A methionine, long and nonpolar, occupies a loop of the target, the biotin carboxyl carrier protein of acetyl-CoA carboxylase. A 74-residue minibinder lays its third and fourth helices against this loop and the neighboring strands. The structures and binding outcomes here are all computed, with no measurements behind them.

Target: MAEKRIKSPLPGIFYRRPDPDSDPYVNEGDRVNEGDVVGIVGVMKSFHEIKADASGRIVRFEVENEDPVQAGQDIAILDG

Starting binder: SNISNLSPEMRDIFDKVLDLIKKGKIDEAVKILYQLTDEEKSDLFINLLAELKKKGDKEAAKIVRKLLKELEEQ

Here is the predicted structure of the unmutated complex.
């Protein structure tokens, strides 16, 4: 099936969860709908949600929690 | 990455801070970091973590992430 890639909208540090004491927004294997938050990216005072741009199942994350990322970098793979 | 988007001045700061962190001279690194604007810190930290991940230096990366967290709290 066609794969879709969720990409970071901005450069920054990638986080799987909203804060250290929370569960991840989503896990590998979970189904998501378009608009669901799958992570955040940011640094210092500027953080942005990373949202699924299509519905599908999260096949895998391409980056680890707390990894630096560039704008447009693949964050996760959806099977659509 | 390869330190793209850093000005010559910021590249010099990047090299100095990276060297200080790898030598364990954290207080000296912090003194330099406090002189930077938030935007300069952001650019610096993204590039530092990218370089350390590329090199596989997990211990230095942990130090850099702790420094970033502390500066974000101030």
């Amino acid at each position: 099936m066609a794969e879709k890639r969720i990409k970071s909208p901005l450069p920054g540090i990638f986080y799987r969860r909203p804060d250290p004491d929370s569960d991840p927004y989503v896990n590998e294997g979970d189904r998501v709908n378009e608009g669901d938050v799958v992570g955040i990216v940011g640094v210092m005072k500027s953080f942005h949600e990373i949202k699924a741009d299509a519905s599908g199942r999260i096949v895998r994350f391409e980056v680890e929690n707390e990894d630096p990322v560039q704008a447009g970098q693949d964050i996760a793979i959806l099977d659509g | 990455s390869n330190i793209s988007n850093l000005s010559p001045e910021m590249r010099d700061i990047f090299d100095k801070v990276l060297d200080l962190i790898k030598k364990g001279k954290i207080d000296e690194a912090v003194k330099i970091l406090y002189q930077l604007t938030d935007e300069e810190k952001s650019d610096l930290f993204i590039n530092l973590l990218a370089e350390l991940k590329k090199k596989g230096d997990k211990e230095a990366a942990k130090i850099v992430r702790k420094l970033l967290k502390e500066l974000e709290e101030q």

## Step 1: R65F

The binder's R65, on helix 4, forms a salt bridge with target E66. R65F gives a better predicted binder and becomes the running best. The ring lies against target Y15 and E66, while binder K69 gains a hydrogen bond to Y15 and L71 reaches the target's loop methionine, M44. These gains probably outweigh the lost charge pair.

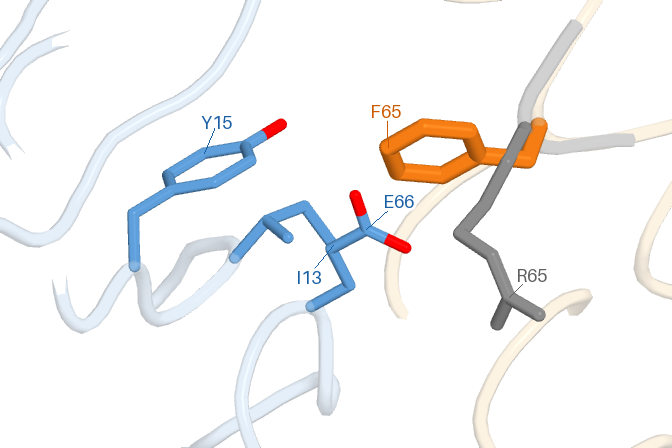
R65F, with the old side chain gray, the new one orange, and target I13, Y15 and E66 blue. In every panel, a dashed line is a polar contact in that particular model; the text follows the consensus of the predictions, so the two can differ.

## Step 2: I46K+K53M+F65Y

Binder I46 covers target P11 and G12, K53 pairs with target D67, and F65 meets target Y15 and E66. The combination is expected to weaken binding greatly. No reliable bound arrangement emerges. Burying a lysine and losing a salt bridge are plausible costs, but they cannot be separated.

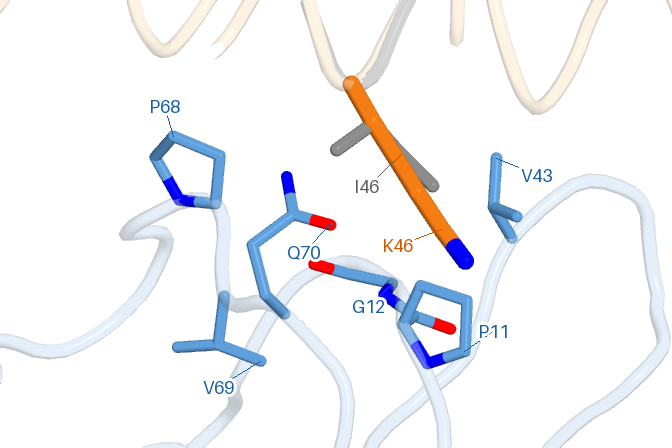
I46K, overlaid on the earlier pose, near target P11, G12 and V43.

## Step 3: E72S

Binder E72 rests against target M44 and hydrogen-bonds to its backbone. The E72S variant is modelled to engage the target far less strongly than the running best. Serine only grazes the loop, apparently too short to keep the bond, and the K69 and L71 contacts gained earlier disappear.

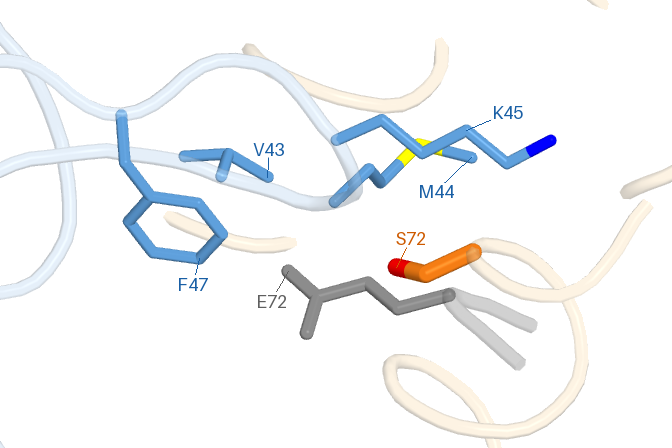
E72S beside target M44 and K45.

## Step 4: S42G+D43P+A50L

On binder helix 3, S42 touches target V43, A50 touches target P68, and D43 has no lasting contact. Predicted affinity improves over the running best, and all three substitutions carry forward. L50 spans target P68, V69 and Q70, whereas G42 makes little contact and P43 none that persists. Other contacts shift, with binder D38 now meeting target M44. Leucine's reach may explain the gain, though it is not tested alone.

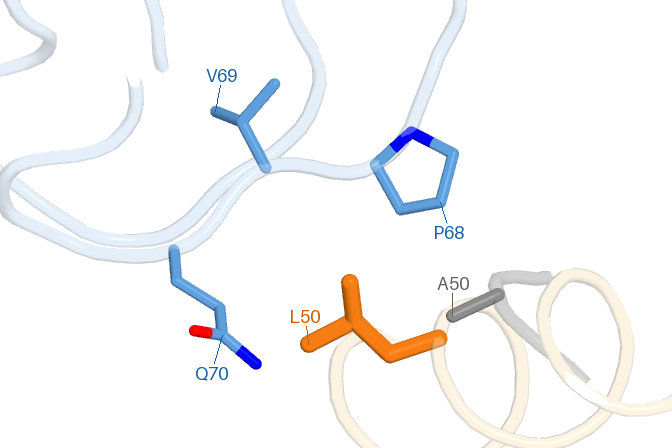
A50L beside target P68, V69 and Q70.

## Step 5: L50M

Binder L50 lies across target P68, V69 and Q70. With L50M, the binder is computed to bind about as strongly as the running best, so leucine stays. Methionine covers the same residues, suggesting that either nonpolar chain suits this patch.

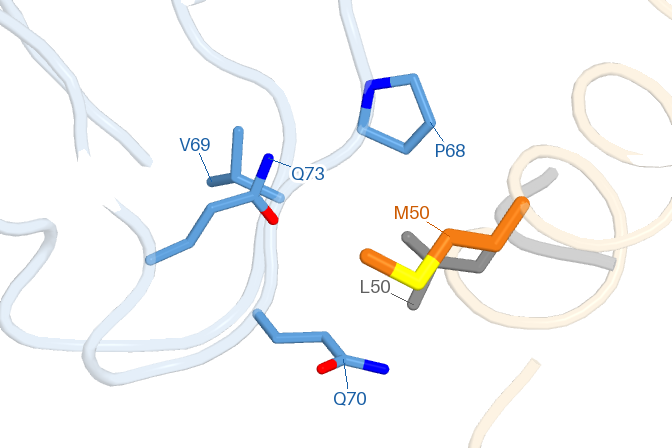
L50M near target P68, V69 and Q70.

## Step 6: F65H

Binder F65 now leans on target E66. It seems from the prediction that F65H is unfavorable to binding. Histidine keeps that contact and adds a hydrogen bond to the E66 backbone, but binder I46 and L68 lose target I13, and L50 loses target V69. New polar bonds, including a salt bridge from binder K69, may not repay the altered packing.

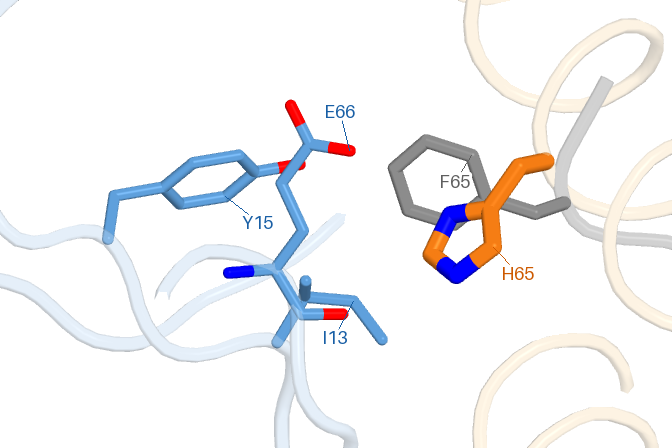
F65H near target I13, Y15 and E66.

## Step 7: G42H

Binder G42 only brushes target V43 and M44. G42H makes a much worse predicted binder. Histidine contacts both, but binder D38 loses M44 and L68 loses V43. A bulky ring here probably pushes its neighbors out of position.

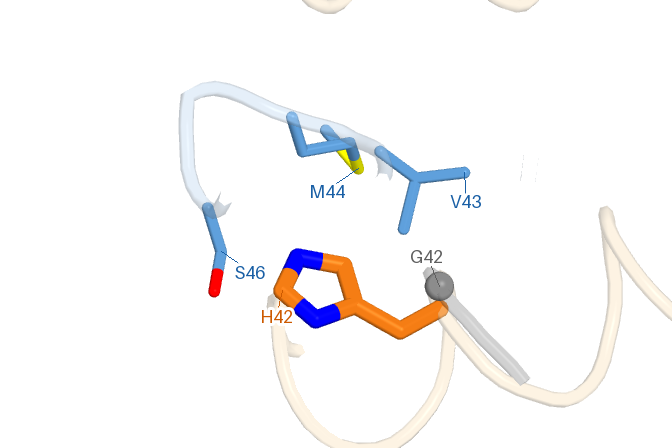
G42H beside target V43, M44 and S46.

## Step 8: D38S+L49I+L50F

Binder D38 touches target M44, L49 touches target P68, and L50 spans target P68 to Q70. Together, these substitutions are expected to weaken binding sharply. S38 scarcely reaches M44, I49 keeps P68, and F50 meets P68 alone. Reduced coverage at both patches is a likely cause.

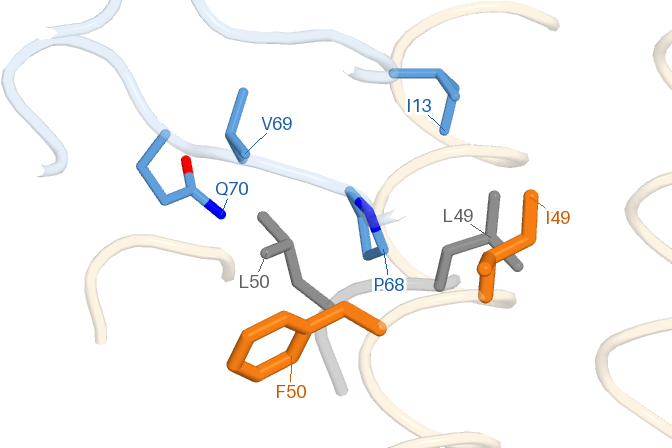
L50F and L49I near target I13, P68, V69 and Q70.

## Step 9: D38E+L71K+E72N

Binder D38, E72 and, faintly, L71 all touch target M44. This variant is predicted to engage the target far less strongly than the running best. N72 still contacts M44 but lacks the backbone hydrogen bond, while E38 and K71 hardly reach it. The lost bond echoes E72S and may contribute.

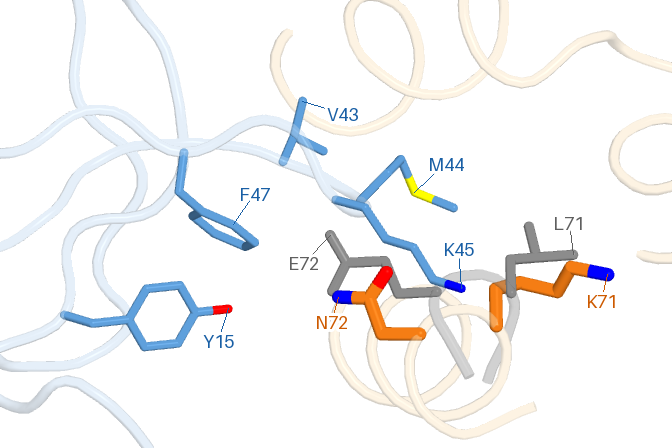
E72N and L71K near target M44, K45 and F47.

## Step 10: D38T+L68I+E72R

Binder L68 sits on target I13 and V43, while D38 and E72 contact target M44. Computed affinity falls far below that of the running best. R72 preserves the backbone bond, but T38 and I68 make only glancing contact, and binder K69 releases target Y15. Looser packing could be responsible, as could the charge reversal.

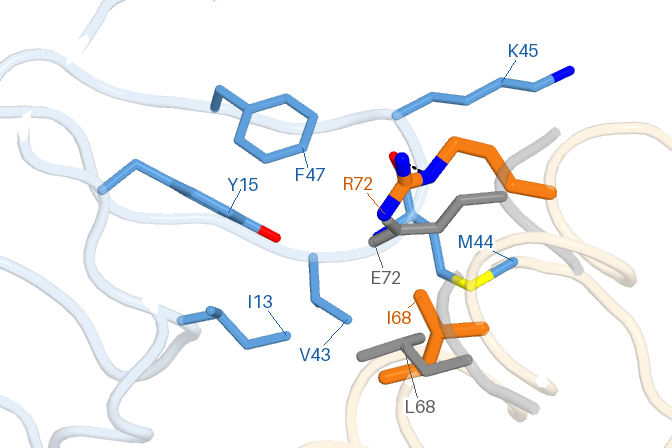
E72R and L68I near target I13, V43 and M44.

## Step 11: D38W+L49Y+K69S

Binder D38, L49 and K69 contact target M44, P68 and Y15, respectively. In the running best, this set seems highly unfavorable to predicted binding. The binder finds no dependable placement, so no contacts explain the result. The large rings may crowd the interface.

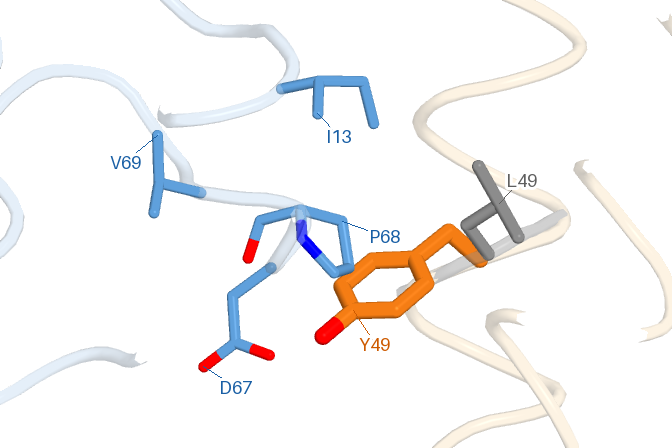
L49Y, overlaid on the earlier pose, near target I13, D67 and P68.

## Step 12: L6M+D15Y+I46V

Binder I46 touches target G12, I13 and V43, while binder L6 and D15 have no steady target partner. The result is a better predicted binder, and all three substitutions are kept. V46 retains G12 and V43, binder L68 gains target M44, and the other two new residues stay off the interface. A smaller side chain may let the helices settle, though indirect effects remain possible.

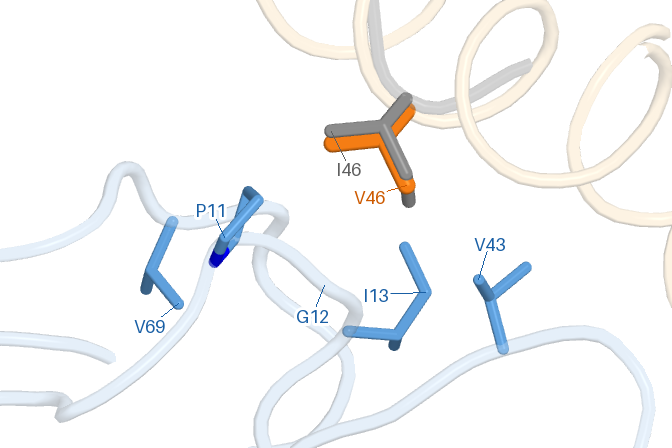
I46V near target G12, I13 and V43.

## Step 13: L71F

Binder L71 now has no consistent contact with the target. L71F is expected to improve binding and joins the running best. Phenylalanine reaches target M44, and binder E72 adds a backbone hydrogen bond to target K45. Aromatic rings pair well with methionine, which probably helps secure this loop.

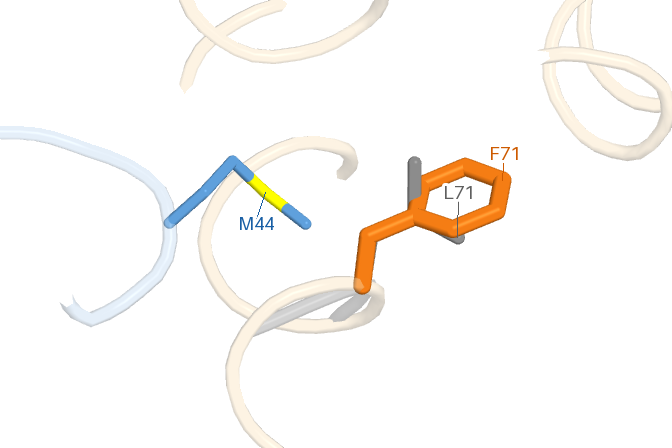
L71F beside target M44.

## Step 14: E72W

Binder E72 hydrogen-bonds to both target M44 and K45. The E72W variant is modelled to engage the target much less strongly than the running best. Tryptophan keeps the M44 bond and reaches target F47, but loses the K45 bond. Binder D38 and F71 leave M44, and K69 leaves target Y15, suggesting that the bulk displaces them.

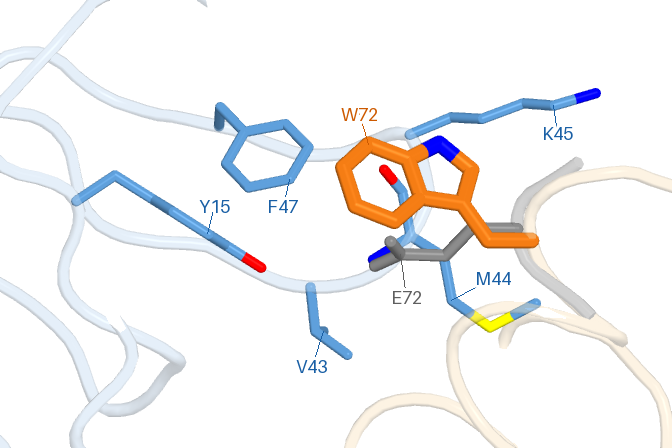
E72W near target M44, K45 and F47.

## Step 15: K41F

Binder K41 only skims target M44. With K41F, predicted affinity is greatly diminished. The ring finds no stable target contact, binder L68 and F71 lose M44, and E72 loses its bond to target K45. The damage appears indirect, perhaps through a shift between the helices.

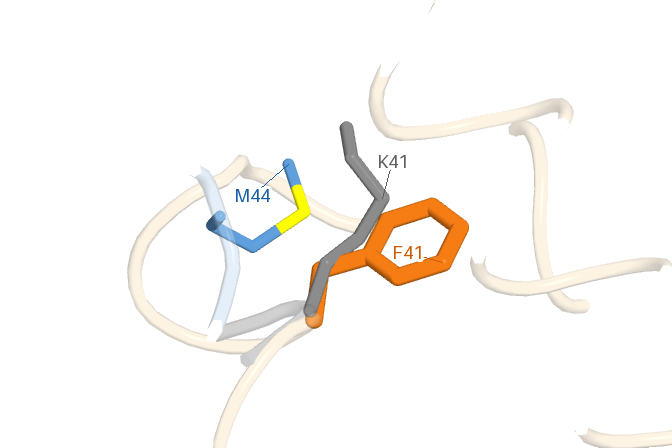
K41F near target M44.

## Step 16: Q74D

The binder's terminal Q74 makes a backbone hydrogen bond to target K45. With Q74D, it is computed to bind about as strongly as the running best, so glutamine stays. Aspartate keeps this bond, which presumably depends little on the side chain, although binder E72 loses its own bond to K45.

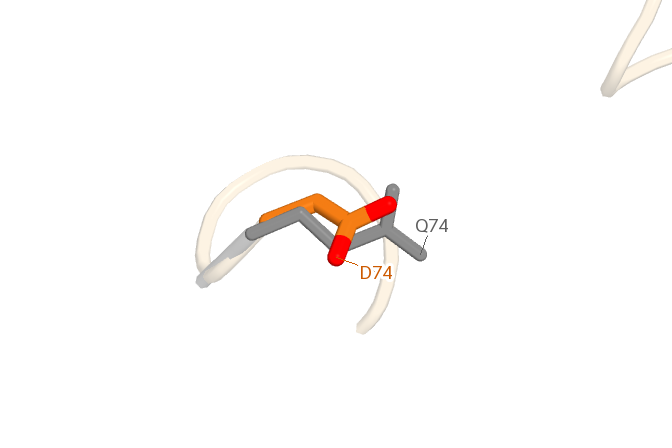
Q74D, with no target residue close enough to draw.

## What this target favors

The overall best design comes from step 13. It carries L6M+D15Y+S42G+D43P+I46V+A50L+R65F+L71F and is predicted to bind far better than the start, with a confidently modelled interface.

Final binder: SNISNMSPEMRDIFYKVLDLIKKGKIDEAVKILYQLTDEEKGPLFVNLLLELKKKGDKEAAKIVFKLLKEFEEQ

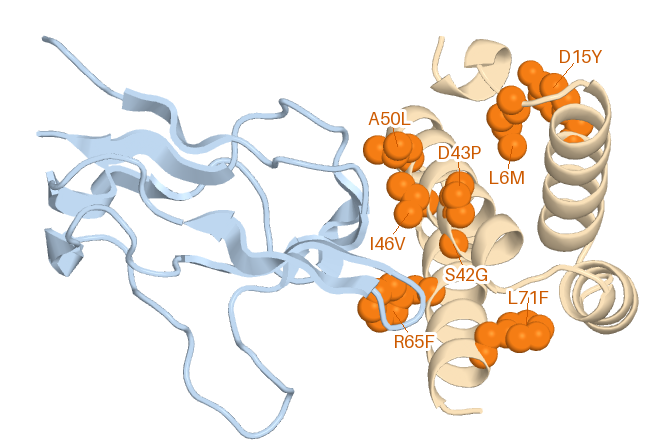
The final complex, with the target pale blue, the binder pale orange, and side chains that differ from the start as orange spheres.

The predictions favor surrounding target M44 with binder D38, L68, an aromatic F71 and E72, whose glutamate hydrogen-bonds to the loop's backbone. Along the target's strands, they favor mostly nonpolar binder side chains: compact V46 over G12 and V43, L49 on P68, leucine or methionine at 50 across P68 to Q70, and phenylalanine at 65 against E66. Binder K53 and K69 supply polar links to target D67 and Y15.

They disfavor phenylalanine at binder position 41, histidine at 42, and histidine or arginine at 65. Every variant replacing E72 also fares much worse, even when its bond to target M44 survives, so an added or preserved contact is best judged alongside what its neighbors lose.